Side-chain choices in a minibinder for ribosomal protein bS6

The site on small ribosomal subunit protein bS6, from the PVC group of bacteria, posed a problem of mixed chemistry. Its strands carried leucine, isoleucine and aromatic side chains among arginines, lysines and glutamates, so a binder had to cover nonpolar surface without burying unpaired charges.

Target sequence: MKALYEGLFIFPETLSEEDLDQAIDAVKTELEKLEGSLESSTRLGKRSFARPMKKKKAGIYAIIMFRMDGLKIPAFKHRLKLATNVFRAQFVKKEESEIAQEA

Starting minibinder, 76 residues: SDVRFPAEGFPEINRMLNIFMQVFPGDGEDPPALARFSRREKRRIRRRARRIYRQAPPRERAVVARLRRFILKALQ

Predicted structure:
């Protein structure tokens, strides 16, 4: 029912460390509202884009691993746009063999 | 606790993130086709990502591999 996902999240470059903490917590809250869970986060820091994206030249990147029912992914994407300070996110589903090797 | 990889010390992570931006040009949606690339474009991107992964030092290797996975799944 629930699967593990790996998401690359981009936050506005203007966020302080404390703002970023709050932004990631907001993502966790939206996951929990959909009966999912945040498993881990890995911060990659502020980085310039090779090409401007929506006229922005930089963003703060993080990889967030989370568990969720795949049927709820569209609802999660909708909530991210409306309820969080996430500029962009891309998800991939992790296979169980990859989970076992990385645990 | 939080693991950090600031841009200043991690050039191979930076290079792989630049490829990610090429592959995922949208506004944060998870597009089903993730931009339709020609066969030639996919080969070039896969080759470049493999080179970056092979050149990554141990301290960057795990993050570079995770980013490459995003790229490779998008090109399937």

All structures and binding outcomes here were computed, and none was tested by experiment. Each mutant was made from, and compared with, the best design so far, called the template. Target residues are labelled as such; all others belong to the binder.

1. Ala7Leu was predicted to weaken binding. The loop alanine had only grazed target Leu44, Lys46 and Arg47, whereas leucine packed against target Arg47. That contact did not explain the loss, and the template kept alanine.

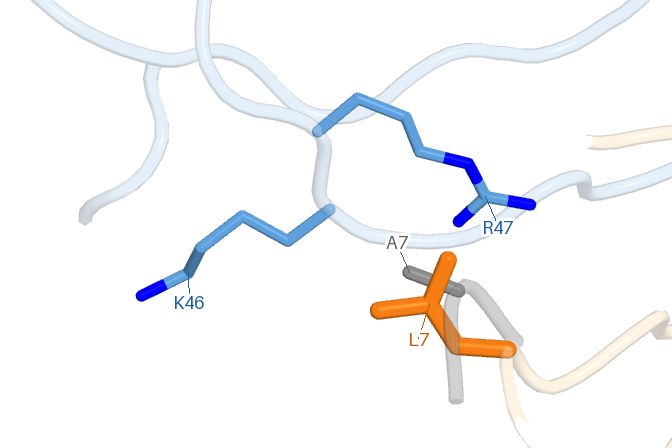
Ala7Leu beside target Lys46 and Arg47, with the old side chain gray, the new one orange and target residues blue. These views use one predicted model apiece and draw its polar contacts as dashes; the text follows the consensus of the predictions, so the two can differ.

2. Per the model, Phe5Leu with Ile13Val probably left affinity unaltered. Leu5 retained the backbone hydrogen bond to target Arg43 and packing against target Leu44, though not target Thr42. The backbone bond to target Arg47 passed to Pro6, which may have compensated. In helix 1, either residue at position 13 merely brushed target Arg47. Neither mutation was kept.

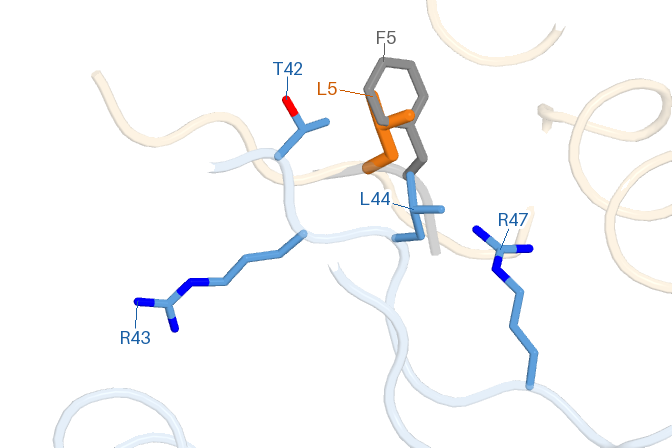
Phe5Leu with target Thr42, Arg43, Leu44 and Arg47.

3. Predicted affinity for the Ala7Glu mutant stayed about the same. Glutamate lay against target Arg47 without forming a salt bridge. Since this larger residue was tolerated, size alone seemed unlikely to explain the leucine result. Alanine remained.

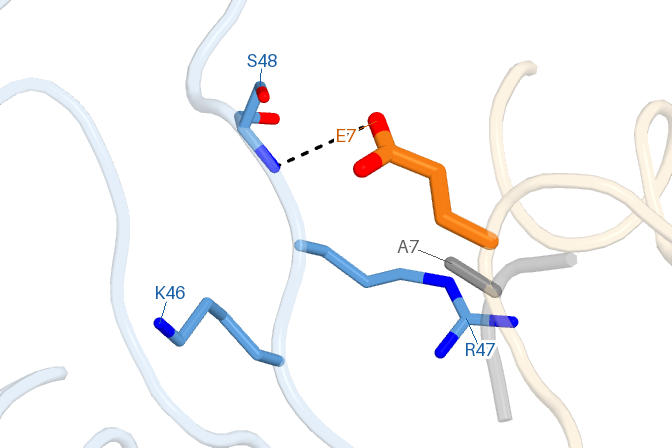
Ala7Glu with target Lys46, Arg47 and Ser48.

4. Pro6Val was a probable impairment in the model. The loop proline had made only glancing contact with target Leu44 and Arg47, yet the mutant could not be placed reliably on the target. Proline's ring restricts the backbone and may have held neighbouring residues in position, and it was retained.

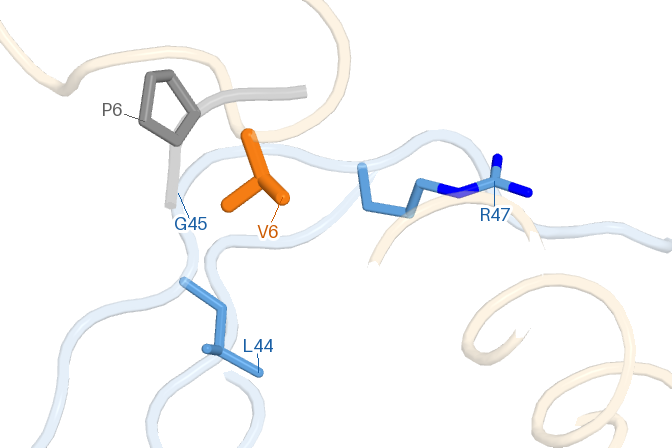
Pro6Val with target Leu44, Gly45 and Arg47.

5. Phe20Tyr gave a tighter predicted binder than the template. From helix 1, phenylalanine had packed against target Leu8 and Gln90. Tyrosine kept the first contact, reached target Tyr61 and hydrogen-bonded to target Gln90, as the backbone of Phe70 now also did. A ring bearing a hydroxyl plausibly suited this border between nonpolar and polar surface. The mutant became the template.

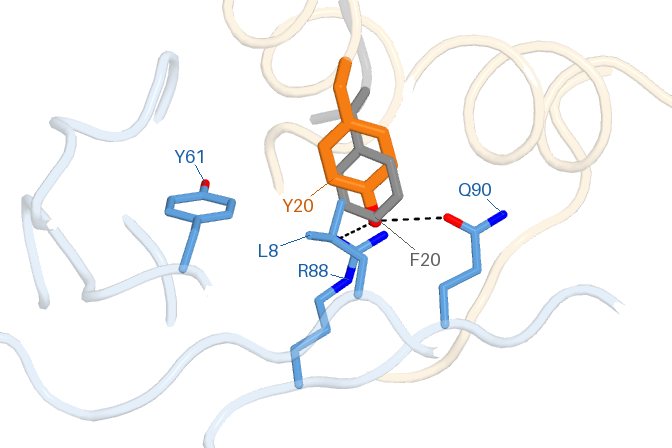
Phe20Tyr with target Leu8, Tyr61, Arg88 and Gln90.

6. Tyr20Leu underperformed the template in the prediction. Leucine still touched target Leu8 but lost target Tyr61, and the hydrogen bonds from positions 20 and 70 to target Gln90 disappeared. Leu67 also left target Leu8. In this setting, tyrosine's reach and polarity apparently mattered, and it stayed.

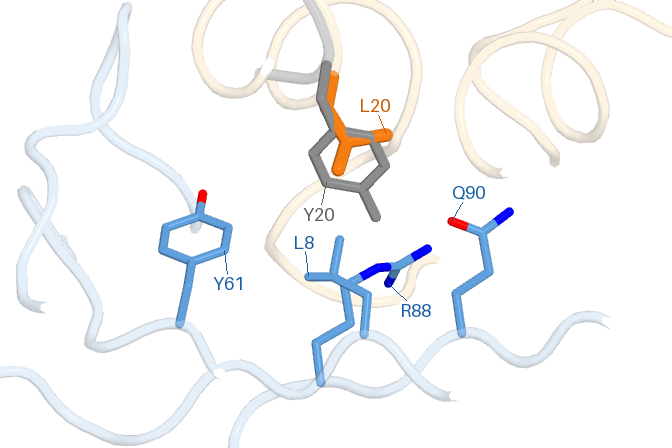
Tyr20Leu with target Leu8, Tyr61, Arg88 and Gln90.

7. Asp2Asn with Arg68Met was expected to make binding weaker. Asn2 preserved a hydrogen bond to target Ser41 but lost the packing and salt bridge with target Arg43. Position 68 in helix 3 had no lasting target contact in either form, although neighbouring Arg69 lost its salt bridge to target Glu98. Lost charge pairing was a possible cause, but neither mutation could be singled out. Both were dropped.

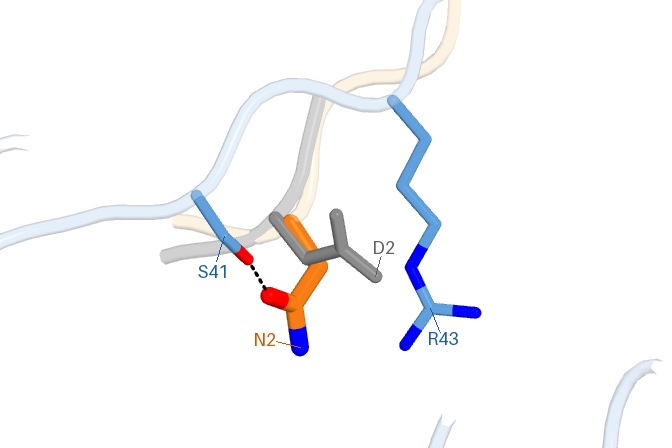
Asp2Asn with target Ser41 and Arg43.

8. Per the model, Leu17Gln with Phe70Asn probably lowered affinity sharply. Leu17 in helix 1 had rested on target Leu44, Arg47 and Tyr61, while Phe70 in helix 3 had covered target Glu6, Gly7, Leu8, Gln90, Phe91 and Val92. No dependable binding arrangement emerged for the mutant. Polar amides presumably replaced this packing poorly, though their separate effects were unknown. The template stood.

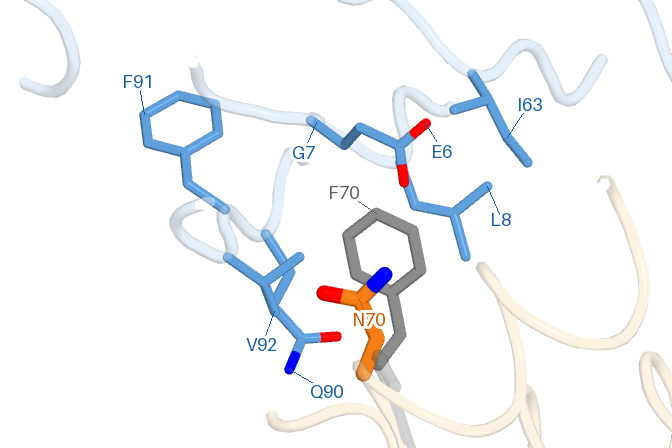
Phe70Asn, with the mutant laid onto the earlier design's pose, near target Glu6, Leu8, Gln90, Phe91 and Val92.

9. Predicted affinity for Leu67Trp with Lys73Phe fell steeply. In helix 3, Leu67 had fitted against target Leu8 and Ile63, and Lys73 against target Val92. The mutant's position on the target was uncertain. Tryptophan may have crowded the strand surface, but Phe73 could also have contributed. Neither was carried forward.

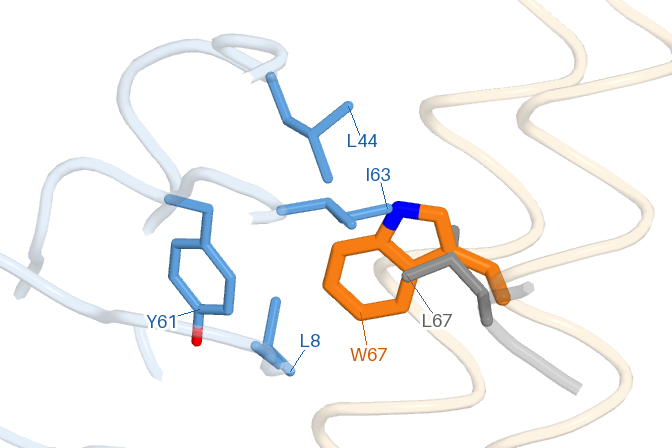
Leu67Trp with target Leu8, Leu44, Tyr61 and Ile63.

10. Phe24Ala with Glu29Ile was a probable improvement in the model. Alanine gave up the ring's packing against target Arg88 and Gln90. Further along the loop, Glu29 had scarcely reached target Lys81, whereas isoleucine nestled among target Lys77, Leu80, Lys81, Val86 and Ala89. Lysine's hydrocarbon stem can line such a nonpolar patch. Gly28 also gained a backbone hydrogen bond to target Ala89, while Tyr20 exchanged target Tyr61 for target Arg88. The loop appeared to have reseated, and the pair entered the template with credit shared.

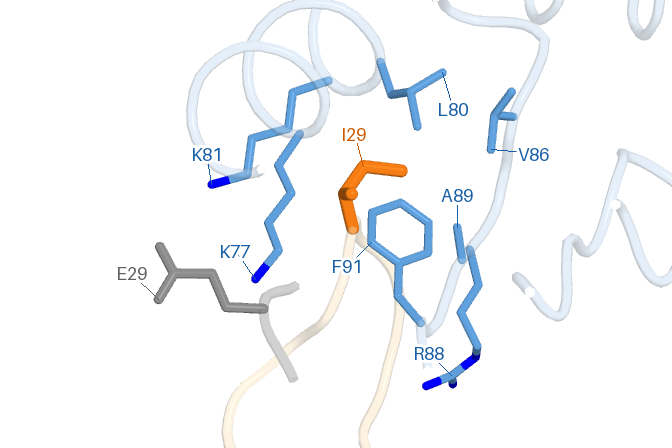
Glu29Ile, with the old binder laid onto the new pose, near target Lys77, Leu80, Lys81, Val86 and Ala89.

11. Tyr20Leu, made on this template, gave a tighter predicted binder. Leucine packed only against target Gln90 and lost the hydrogen bond there, while Asp2 and Val3 let go of target Arg43. However, Met21 and the Ala24 backbone engaged target Arg88, and Pro31 met target Gln90. The smaller side chain perhaps let the altered loop settle closer, which would explain the contrast with mutant 6: a mutation's effect can depend on its neighbours. Leu20 was adopted.

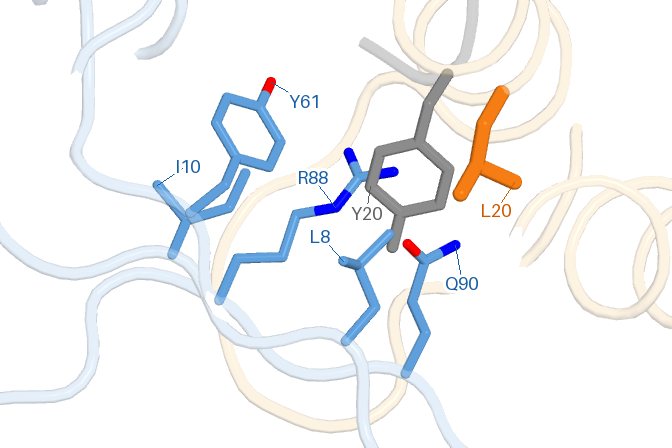
Tyr20Leu with target Leu8, Ile10, Tyr61, Arg88 and Gln90.

12. Arg66Met roughly matched the template in predicted binding. This helix 3 position lost its salt bridge to target Glu6 and hydrogen bond to target Thr42, but still packed against target Glu6 and Ile63 and added target Met65. Nonpolar contact may have offset the polar losses. Arginine was kept.

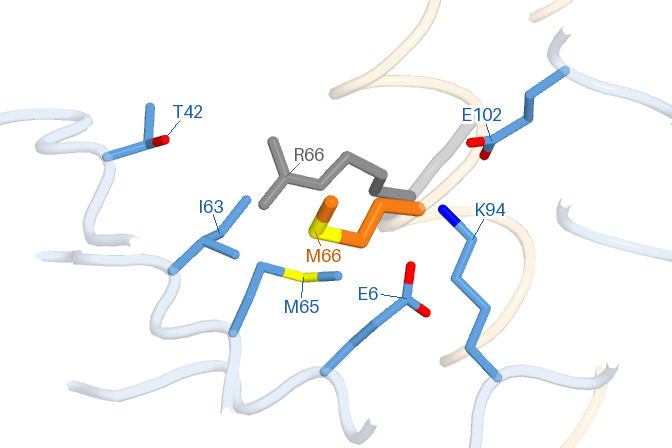
Arg66Met with target Glu6, Thr42, Ile63 and Met65.

13. Ala7Asp with Leu17Asp was predicted to make binding far weaker. Asp7 added hydrogen bonding to target Ser48. Asp17 hydrogen-bonded to target Tyr61 but lost leucine's contact with target Leu8. The cost of burying a carboxylate at position 17 plausibly outweighed the new bonds, although neither mutation was tested alone. Both were discarded.

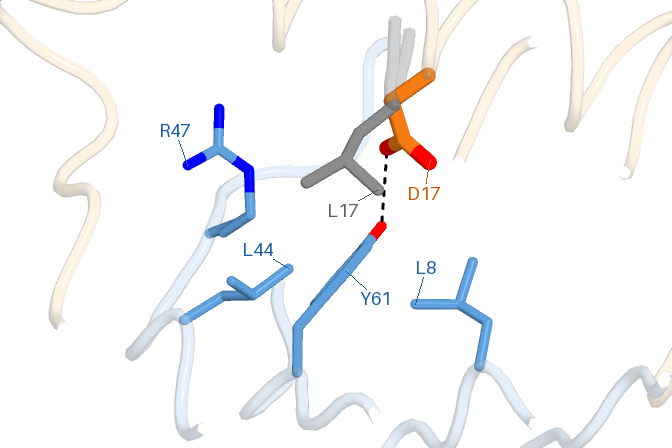
Leu17Asp with target Leu8, Leu44, Arg47 and Tyr61.

14. Per the model, Gly26Gln with Asp30Pro probably lowered affinity greatly. Gln26 lay against target Arg88 but lost glycine's backbone hydrogen bond to it. Pro30 lost aspartate's salt bridge to target Lys77 and backbone bond to target Ala89, and nearby contacts also lapsed. Glycine permits unusual turns and proline lacks an amide hydrogen, so either change could have distorted the loop. The template was unchanged.

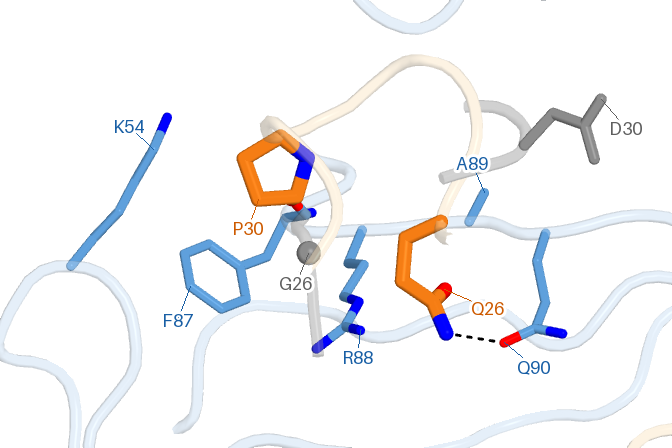
Gly26Gln and Asp30Pro, with the old binder laid onto the new pose, near target Lys54, Phe87, Arg88, Ala89 and Gln90.

15. Predicted affinity for the Asp30Phe mutant went down. The ring spread over target Lys77, Leu80, Lys81, Ala89 and Phe91, but the salt bridge vanished, along with the backbone bonds from positions 28 and 30 to target Ala89. Broader packing seemingly could not replace these polar anchors, and aspartate stayed.

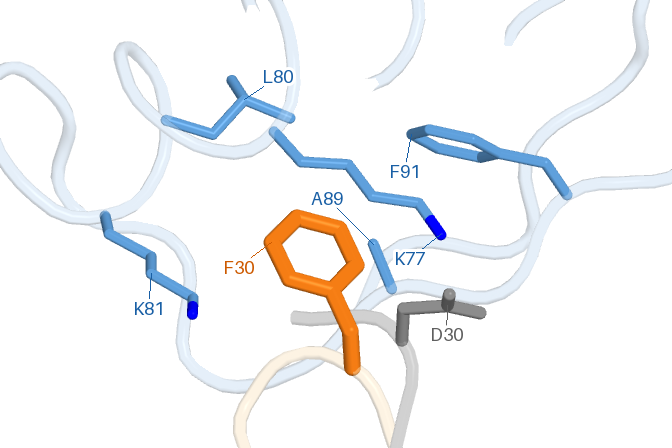
Asp30Phe with target Lys77, Leu80, Lys81, Ala89 and Phe91.

16. Met21Leu was probably neutral for modelled binding. From helix 1, both side chains packed against target Phe49, Met53 and Arg88, suggesting that either medium-sized nonpolar residue served. The template retained methionine.

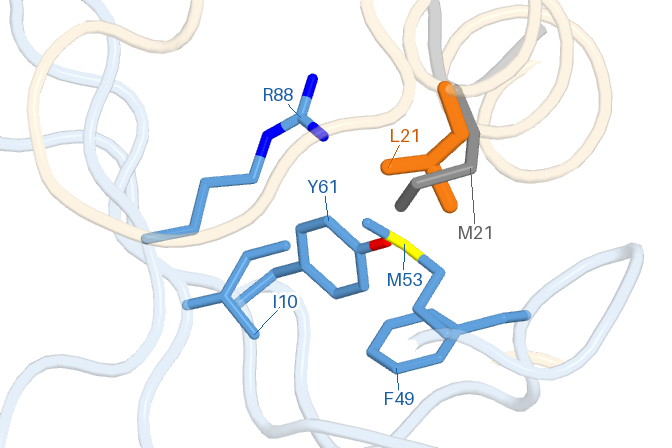
Met21Leu with target Phe49, Met53 and Arg88.

17. Val63Ser gave a looser predicted binder than the template. Both residues only skimmed target Thr42, Leu44 and Ile63, so direct contacts explained little. Elsewhere some contacts formed, while Leu20 left target Gln90. A hydroxyl may have suited this largely nonpolar edge less well. Valine remained in helix 3.

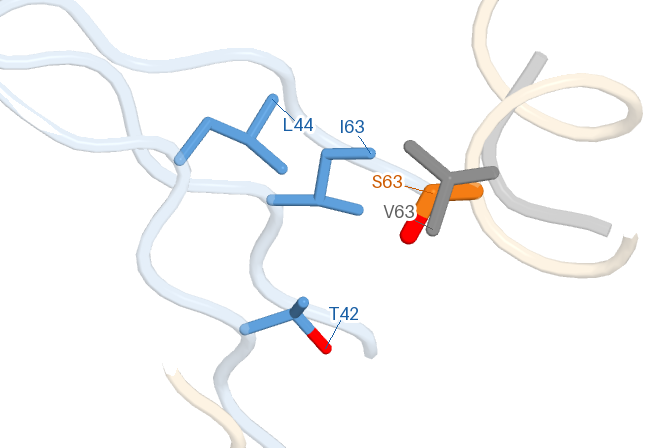
Val63Ser with target Thr42, Leu44 and Ile63.

18. Asp2Ser with Asp27Gly outperformed the template in the prediction. Unlike in the template for mutant 7, Asp2 had no steady partner to lose, and serine just brushed target Arg43. Gly27 surrendered packing against target Lys54 and Phe87, while Met21 shifted from target Phe49 to target Ile10. Glycine may have eased the loop's turn, but the contacts gave no clear cause and neither mutation was isolated. Both were kept.

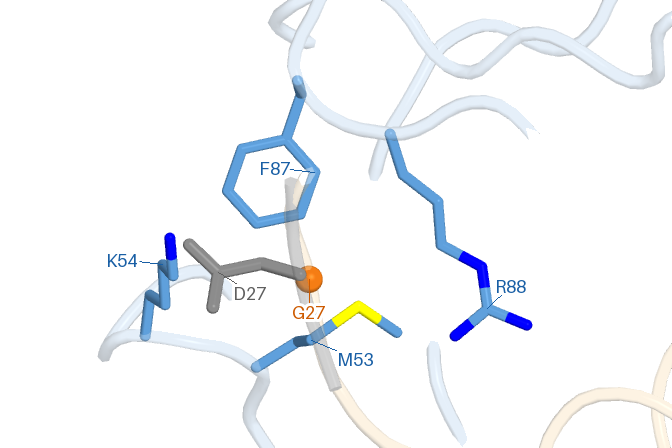
Asp27Gly with target Met53, Lys54, Phe87 and Arg88.

Mutant 18 was the best design overall, with a confidently modelled interface and far better predicted binding than the start. It carried Asp2Ser, Phe20Leu, Phe24Ala, Asp27Gly and Glu29Ile.

Final sequence: SSVRFPAEGFPEINRMLNILMQVAPGGGIDPPALARFSRREKRRIRRRARRIYRQAPPRERAVVARLRRFILKALQ

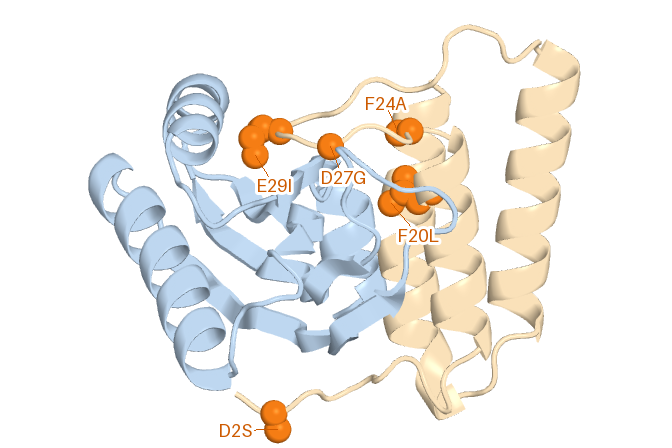
The final complex, with the target pale blue, the binder pale orange and side chains differing from the start as orange spheres.

The predictions favored nonpolar cover for the strands around target Leu8, supplied by Leu17, Leu67 and Phe70, with methionine or leucine at position 21. They also favored a loop with small residues at positions 24 and 26 to 28, nonpolar Ile29 against the target helix, and Asp30 paired with target Lys77 and the backbone of target Ala89. Position 20 preferred tyrosine with the starting loop, but leucine once Ala24 and Ile29 were present. Pro6 and Val63 were worth preserving, while position 66 tolerated loss of its charge. The changes to avoid were leucine at 7, phenylalanine at 30 and, judging from paired mutations, polar residues at 17 and 70, aromatic bulk at 67 and 73, and substitutions that broke the loop's backbone hydrogen bonds to the target.